The starting design is a nanobody that sits against a helical stretch of acyl carrier protein from Campylobacter, with its CDR3 reaching across to a neighbouring loop.

Target: MQQIKQFFKNIGREDLDENSQNLLSSGLIDSLDIMAFIAEVQKHYKKPFLLGGGGGVEPNDFENFENIKKLIERVML

Starting design: QVQLQESGGGLVQAGDSLRLSCAASGRDLSDLPMGWFRQAPGKEREFVAGISSDGDRTHYADFVKGRFTISRDNVKNTVYLQMNSLKPEDTAVYYCAALEVVDKKPSKKFILYWGQGTQVTVSS

In silico complex, binder last:
Amino acid sequence: MQQIKQFFKNIGREDLDENSQNLLSSGLIDSLDIMAFIAEVQKHYKKPFLLGGGGGVEPNDFENFENIKKLIERVML
Amino acid sequence: QVQLQESGGGLVQAGDSLRLSCAASGRDLSDLPMGWFRQAPGKEREFVAGISSDGDRTHYADFVKGRFTISRDNVKNTVYLQMNSLKPEDTAVYYCAALEVVDKKPSKKFILYWGQGTQVTVSS
């Protein structure tokens, strides 16, 4: 959870934490935030992060920190 | 049917500048954030820059280091990437992209639109 909070901090979203819910569905984050977040994750793990297509990454994966954690574990680890 | 078409690539010398353009058609993309990605031979596609729908927010990859500027003209449905102080490491195919979230019951989906790409080659 702290690493995810750091990823958001790196893109200027220190306002987000593990208690933040409905991130994308409420409009708290948008597609720019997602693209920037993905770039931070790729930088950290030094591995490509595929978004869209047949990769199985969906908007629901970004709705809270628990979903993001599972997404990173699925794709990067 | 959304189509993105990049232009402005070419062969340049280290230290030169290029301006890439991405024209969108088939849909007004003024309501979507847009971005530039690049792919060097043997590497995965990587994020370069992104811009919000109204142009007020931008984000750049660390390797840009102030050398590139993303901008948009929503009247022309076009996004630009001004690339200054080019290095051989910037050699890649550059892709324009837009990311849309659509409500496709039973769940929302991403739609990621890609352009065809434009080659940028920077010789030393």
């Amino acid at each position: 959870m702290q690493q995810i909070k750091q990823f958001f901090k790196n893109i200027g979203r220190e306002d987000l934490d593990e208690n933040s819910q409905n991130l994308l569905s409420s409009g708290l984050i948008d597609s720019l935030d997602i693209m920037a977040f993905i770039a931070e994750v790729q930088k950290h793990y030094k591995k490509p992060f595929l978004l869209g297509g047949g990769g199985g990454v969906e908007p629901n994966d970004f709705e809270n920190f628990e979903n993001i954690k599972k997404l990173i574990e699925r794709v990067m680890l | 049917q959304v189509q993105l078409q990049e232009s402005g690539g070419g062969l340049v010398q280290a230290g030169d500048s290029l301006r890439l353009s991405c024209a969108a058609s088939g849909r007004d993309l003024s309501d979507l954030p847009m971005g530039w990605f690049r792919q060097a031979p043997g590497k995965e596609r990587e994020f370069v820059a992104g811009i919000s729908s109204d142009g007020d927010r931008t984000h750049y990859a660390d390797f840009v280091k102030g050398r590139f500027t993303i901008s948009r003209d929503n009247v022309k449905n076009t996004v630009y990437l001004q690339m200054n102080s080019l290095k051989p490491e910037d050699t890649a195919v550059y892709y324009c992209a837009a990311l849309e979230v659509v409500d496709k019951k039973p769940s929302k989906k991403f739609i990621l639109y890609w352009g065809q790409g434009t080659q940028v080659t920077v010789s030393s």

Numbering runs sequentially along each chain, not by an antibody scheme. All structures and binding outcomes here are computational estimates, and none has been measured.

The binder's P33, F37, F47 and H59 line the target helix from S31 to A39, while its R57 forms salt bridges with target D30 and D33. In CDR3, L99 hydrogen-bonds through its backbone to target S31, and F110 nestles among target I34, L51, V57, E58, P59 and F62. Each step modifies the template, the best design so far.

## Step 1: positions 52, 99, 109

What follows from S to F at position 52, L to V at 99 and K to L at 109?

Result: Predicted affinity is far lower. The template's L99 touches target I34, M35 and L51, and its K109 pairs with target E58. Valine is shorter and leucine uncharged, but no reliable pose emerges to show what matters.

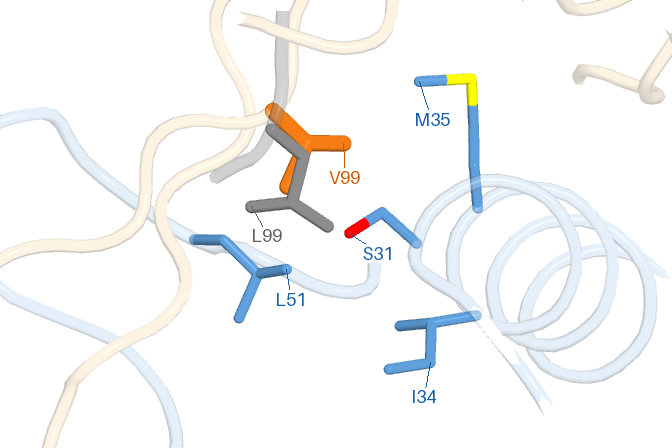
L to V at 99 near target S31, I34, M35 and L51, with the old side chain gray, the new orange and the target blue. These views use one predicted model apiece and draw its polar contacts as dashes; the text goes by what most predictions agree on, which may be fewer bonds.

## Step 2: positions 33, 50, 52

How about P to I at position 33, G to D at 50 and S to P at 52?

Result: The variant scores far below the template. These CDR1 and CDR2 positions all border target L32. Burying an aspartate there could be costly, though the new pose is too uncertain to tell.

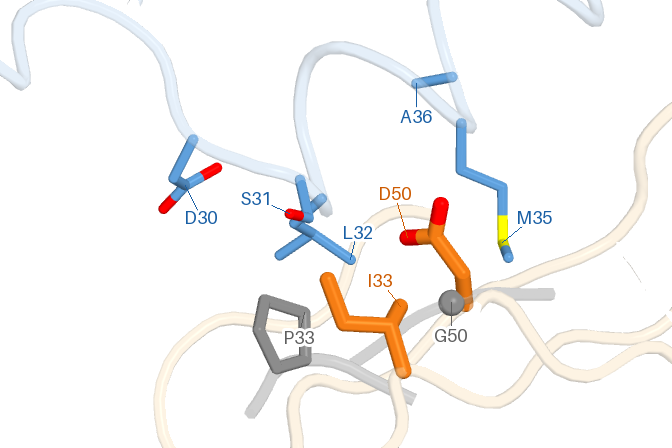
P to I at 33 and G to D at 50 near target D30, S31 and L32.

## Step 3: positions 57, 99, 110

What do R to K at position 57, L to M at 99 and F to W at 110 do?

Result: The design underperforms in silico. In CDR2, K57 makes neither of arginine's salt bridges. In CDR3, M99 loses the hydrogen bond and its contact with target L51, while the larger W110 misses target V57.

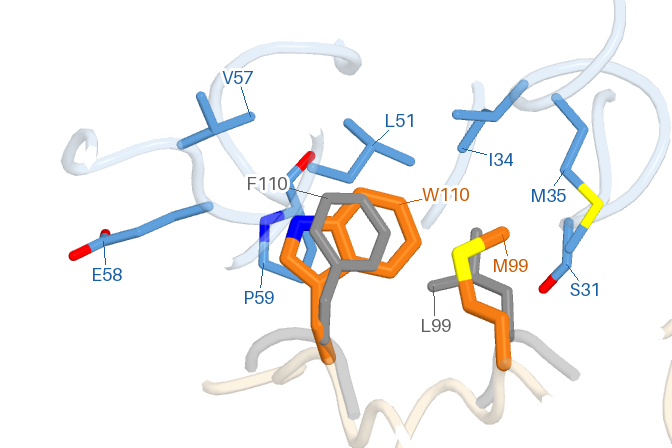
F to W at 110 and L to M at 99 near target I34, L51 and V57.

## Step 4: positions 51, 57, 99

How do I to G at position 51, R to K at 57 and L to F at 99 fare?

Result: This is a poorer predicted binder. K57 reaches target D33 but not D30, suggesting that arginine's broad charged tip spans them better. F99 loses target I34, L51 and the hydrogen bond. Position 51 stays marginal.

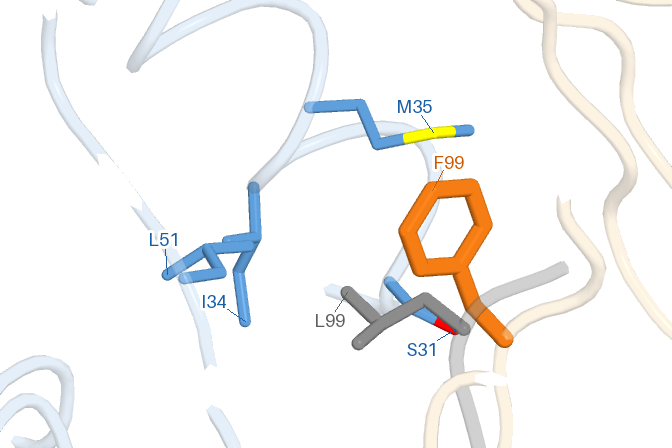
L to F at 99 near target S31, I34, M35 and L51.

## Step 5: positions 50, 52, 110

What about G to A at position 50, S to R at 52 and F to E at 110?

Result: The changes are predicted to destabilize the complex severely. No dependable pose remains. Glutamate plausibly suits F110's largely hydrophobic site poorly, and both CDR2 changes add bulk near target L32.

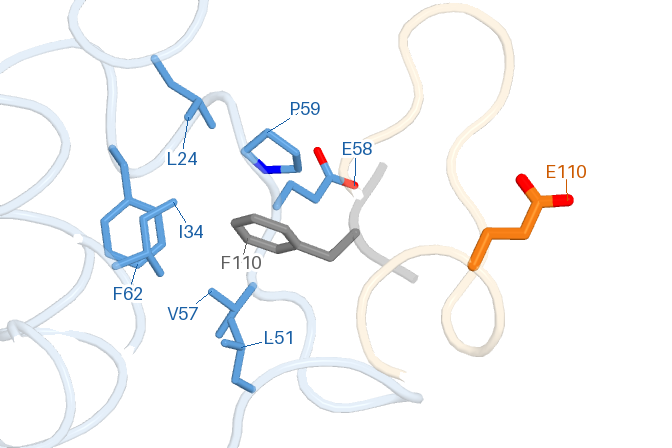
F to E at 110, laid onto the template's pose, near target I34, P59 and F62.

## Step 6: positions 101, 108, 110

What happens with V to F at position 101, K to M at 108 and F to L at 110?

Result: Predicted affinity is lower. All the original CDR3 residues here touch target P59. Their replacements are hydrophobic, but with the pose unresolved, contacts cannot explain the drop.

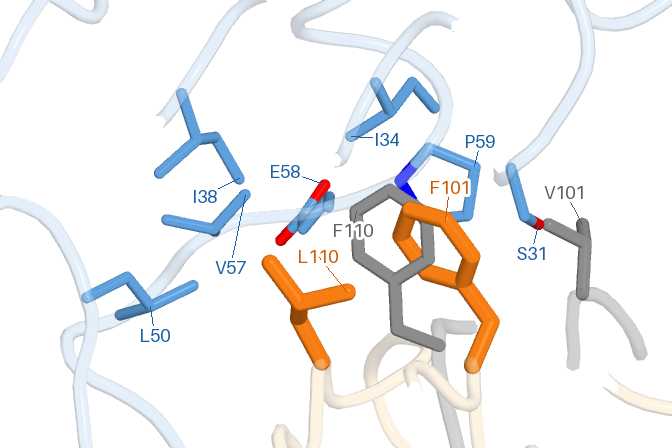
F to L at 110 and V to F at 101 near target I34, V57 and P59.

## Step 7: positions 52, 59, 99

Where do S to Y at position 52, H to F at 59 and L to R at 99 lead?

Result: The variant badly underperforms in silico and cannot be placed reliably. The template's H59 lies against target I11 and A36. Arginine at 99 may be costly, bringing charge toward hydrophobic target I34 and M35.

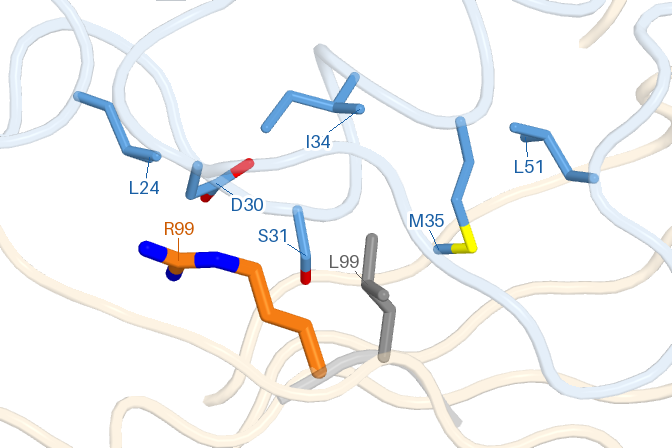
L to R at 99 near target S31, I34, M35 and L51.

## Step 8: positions 51, 99, 109

What comes of I to T at position 51, L to I at 99 and K to R at 109?

Result: The variant scores level with the template, which stays. I99 loses target I34 but keeps leucine's other contacts, and T51 remains peripheral. R109 gives up the salt bridge to target E58, perhaps offset by binder K108 pairing with target E63.

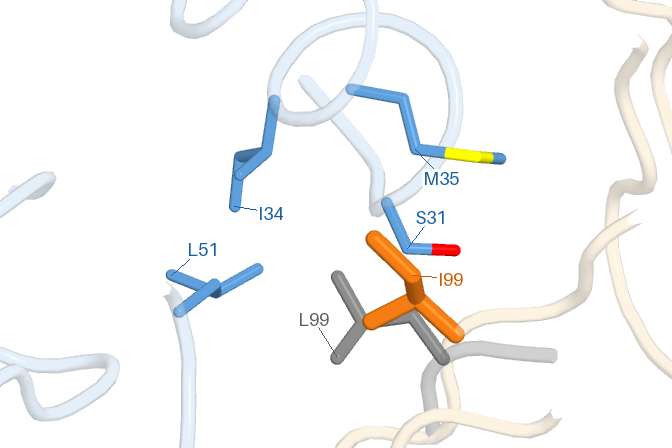
L to I at 99 near target S31, I34, M35 and L51.

## Step 9: positions 57, 59, 108

What is the effect of R to H at position 57, H to V at 59 and K to S at 108?

Result: The design scores below the template. Shorter and mostly neutral, H57 pairs with neither target aspartate. V59 trades target I11 for L32. S108 still meets target P59, but the binder's K109 loses its salt bridge.

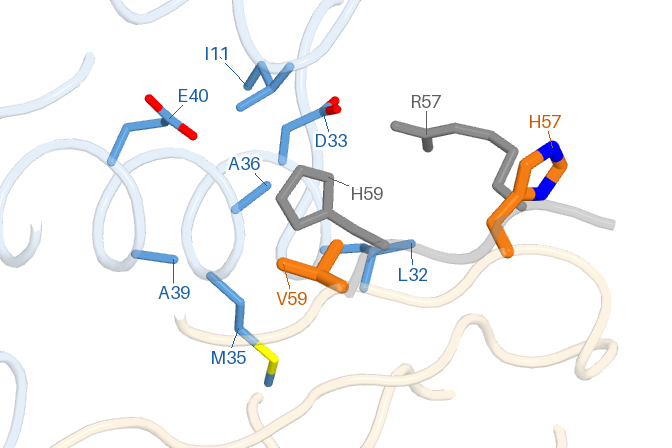
H to V at 59 and R to H at 57 near target I11, L32, D33 and A36.

## Step 10: positions 54, 101, 110

How about D to S at position 54, V to R at 101 and F to L at 110?

Result: These changes are predicted to destabilize the complex. L110 retains only target P59 and F62, apparently filling the site less well, and binder L99 loses its hydrogen bond. R101 keeps valine's contact with target P59, while position 54 stays off the interface.

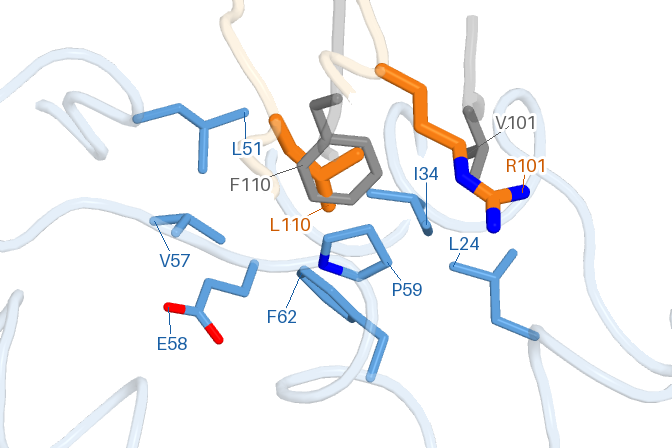
F to L at 110 and V to R at 101 near target I34, P59 and F62.

## Step 11: positions 31, 108, 112

What do D to R at position 31, K to E at 108 and L to Y at 112 do?

Result: Predicted affinity is higher, and this becomes the template. Where leucine only grazes target L51, Y112 in CDR3 lays its ring against target M35 and L51, and binder F110 gains target L24. That packing may outweigh the loss of K109's salt bridge. Binder E108 eases away from target P59, and R31 makes no lasting contact.

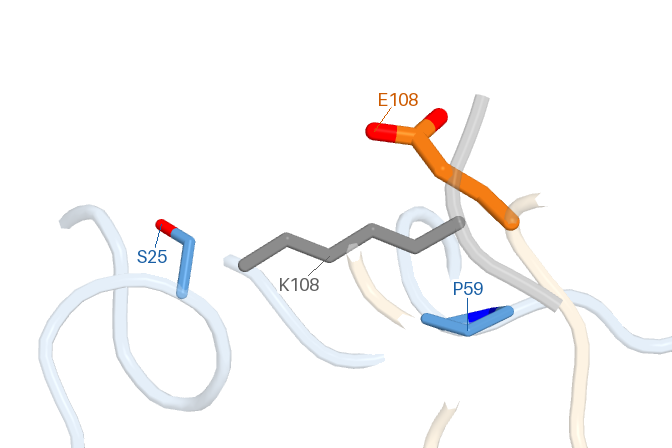
K to E at 108 near target S25 and P59.

## Step 12: positions 99, 110, 112

What follows from L to I at position 99, F to V at 110 and Y to F at 112?

Result: The variant is a poorer predicted binder. The small V110 retains only target V57, making it the likeliest cause. I99 loses the hydrogen bond and target L51, whereas F112 keeps tyrosine's contacts and adds target I38.

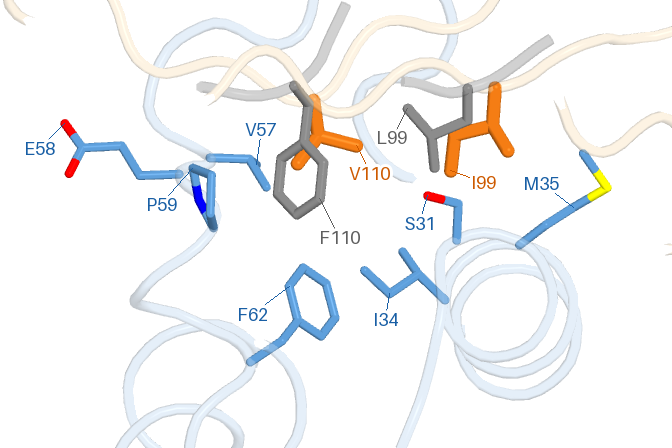
F to V at 110 and L to I at 99 near target I34, V57 and P59.

## Step 13: positions 52, 103, 109

How do S to H at position 52, D to E at 103 and K to I at 109 fare?

Result: The design underperforms in silico. H52 gains a hydrogen bond to target D30, but the binder shifts, separating its P33 from target S31 and its F47 from target A39. CDR3 positions 103 and 109 lose their faint contacts.

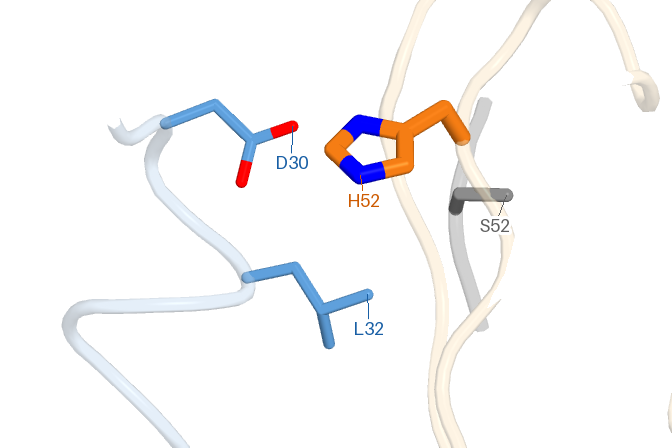
S to H at 52 near target D30 and L32.

## Step 14: positions 33, 101, 109

What about P to A at position 33, V to R at 101 and K to R at 109?

Result: Predicted affinity is essentially unchanged, so the template stays. A33 preserves proline's contacts, and R109 remains marginal. R101 leaves target P59 but hydrogen-bonds to the backbone of target L24, possibly balancing the loss of binder L99's hydrogen bond.

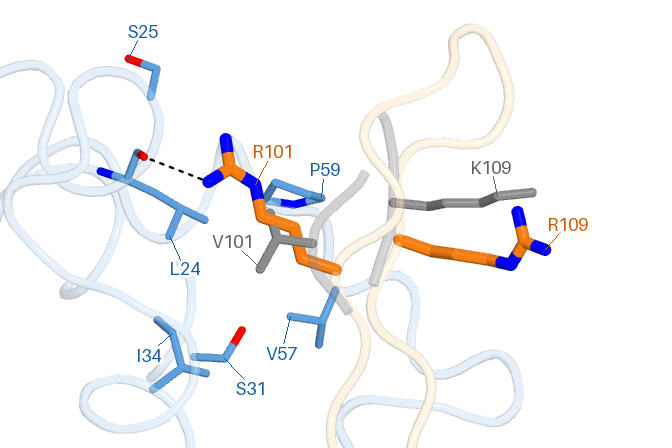
V to R at 101 and K to R at 109 near target L24, V57 and P59.

## Step 15: positions 32, 33, 52

What happens with L to A at position 32, P to A at 33 and S to N at 52?

Result: The variant outperforms the template in silico and replaces it. In CDR1, A33 adds a backbone hydrogen bond to target S31, and A32 edges toward that serine. Unlike proline, alanine has a backbone NH, though step 14 shows that it does not guarantee the bond. N52 rests against target L32, which serine only brushes. These gains may outweigh lost contacts, including binder D62's salt bridge to target K43.

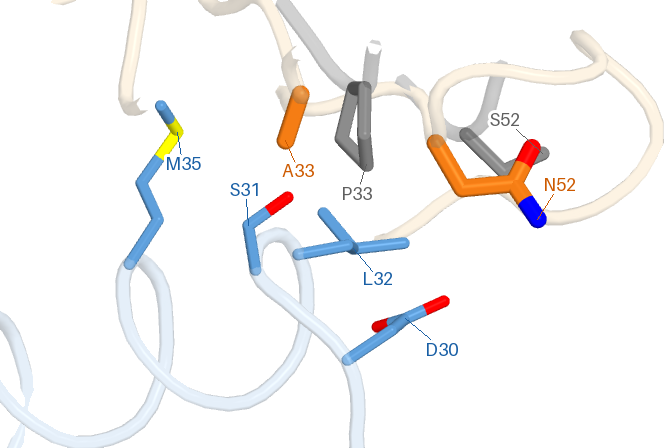
P to A at 33 and S to N at 52 near target S31 and L32.

## Step 16: positions 31, 35, 57

Where do R to I at position 31, G to E at 35 and R to K at 57 lead?

Result: Predicted affinity is much lower, and the pose is undetermined. The binder's G35 lies close to target M35, where glutamate may not fit, and removing R57 again puts its salt bridges at risk. Binder R31 only skims target S31 in the template.

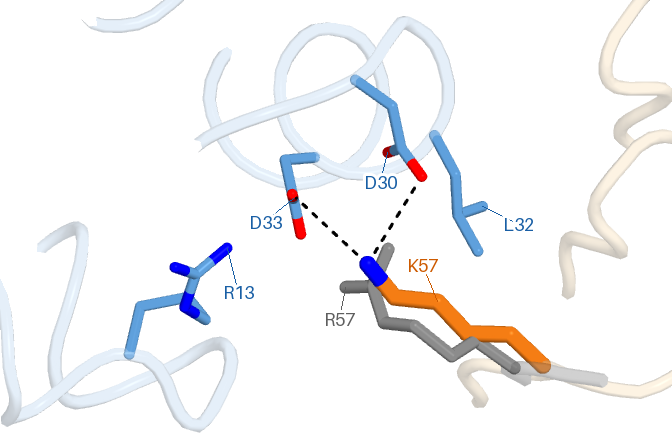
R to K at 57 near target R13, D30, L32 and D33.

## Step 17: positions 101, 107, 111

What comes of V to R at position 101, S to K at 107 and I to V at 111?

Result: These CDR3 changes are predicted to stabilize the complex and are carried forward. K107 forms a salt bridge with target E58, which serine does not reach. Binder K109 joins it and hydrogen-bonds to the backbone of target G55. This pairing plausibly compensates for losing A33's hydrogen bond and some packing around target L51. R101 keeps target P59, and V111 just grazes target L51.

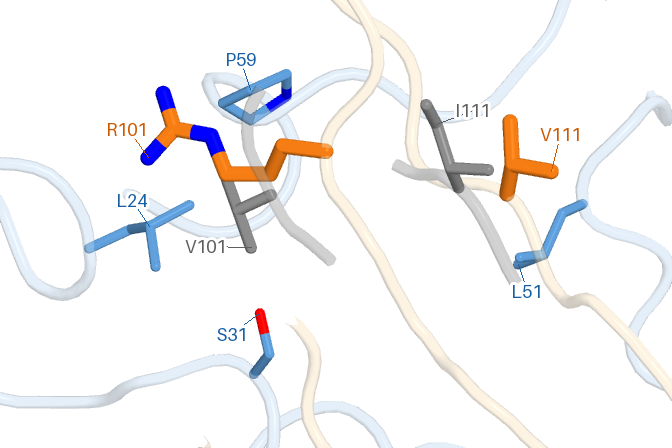
V to R at 101 and I to V at 111 near target L51 and P59.

## Step 18: positions 99, 110, 111

What is the effect of L to M at position 99, F to K at 110 and V to F at 111?

Result: The design scores far below the template. Charged K110 leaves phenylalanine's hydrophobic site and loses its backbone hydrogen bond to target V57. F111 picks up that valine, apparently a poor substitute, while M99 loses target M35.

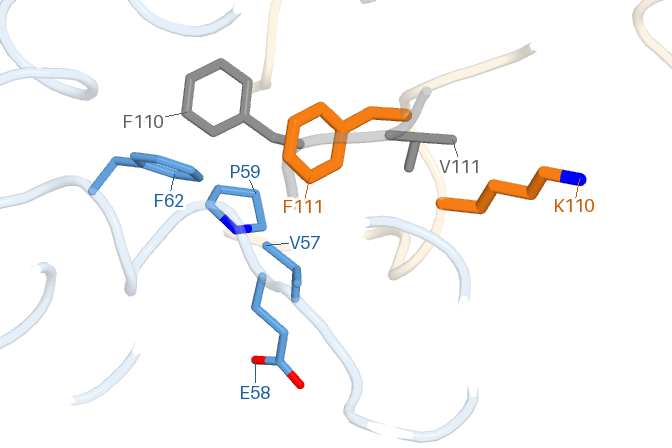
F to K at 110 and V to F at 111, with the old binder laid onto the new pose, near target V57, E58 and P59.

## Step 19: positions 51, 52, 107

What do I to L at position 51, N to G at 52 and K to I at 107 do?

Result: This is a much poorer predicted binder. Uncharged I107 cannot pair with target E58, and binder K109 also lets go of target E58 and G55. G52 has no side chain to rest on target L32, while L51 of the binder stays peripheral.

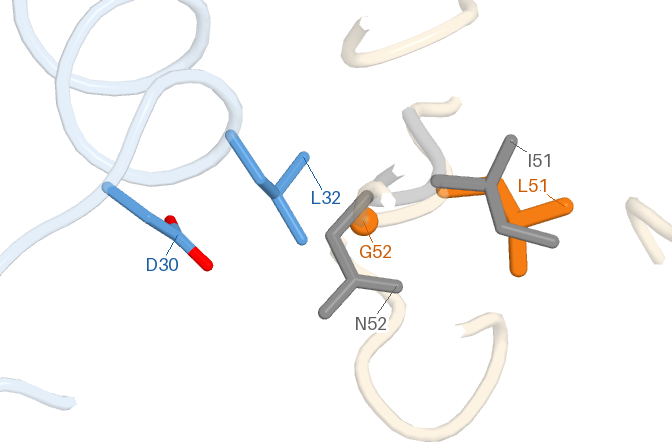
N to G at 52 and I to L at 51 near target D30 and L32.

## What the target wants

The best design combines steps 11, 15 and 17. It is a far better predicted binder than the start, with a moderately confident modelled interface.

Final design: QVQLQESGGGLVQAGDSLRLSCAASGRDLSRAAMGWFRQAPGKEREFVAGINSDGDRTHYADFVKGRFTISRDNVKNTVYLQMNSLKPEDTAVYYCAALERVDKKPKEKFVYYWGQGTQVTVSS

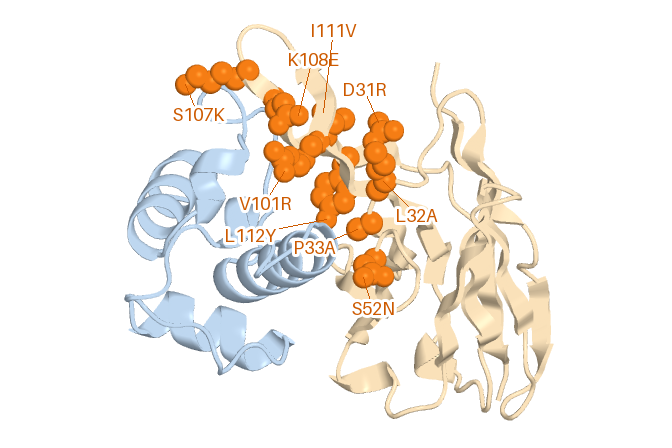
The final complex, with the target pale blue, the binder pale orange and side chains that differ from the start as orange spheres.

Because changes come in groups, individual roles are inferred. The predictions favor a hydrophobic core on the binder: F110 among target L24, I34, V57 and P59, leucine or perhaps isoleucine at 99 beside target S31 and M35, and an aromatic residue at 112 against target M35 and L51. Near target L32, they favor compact A33 and N52, while binder F37, F47 and H59 cover more of the helix.

They also favor positive charges facing the target's acidic residues: R57 for target D30 and D33, and K107 with K109 for target E58. Every variant that replaces F110 or R57 scores lower. The predictions likewise argue against charge at 99, bulky residues at 52, and replacing the binder's G35 or G50.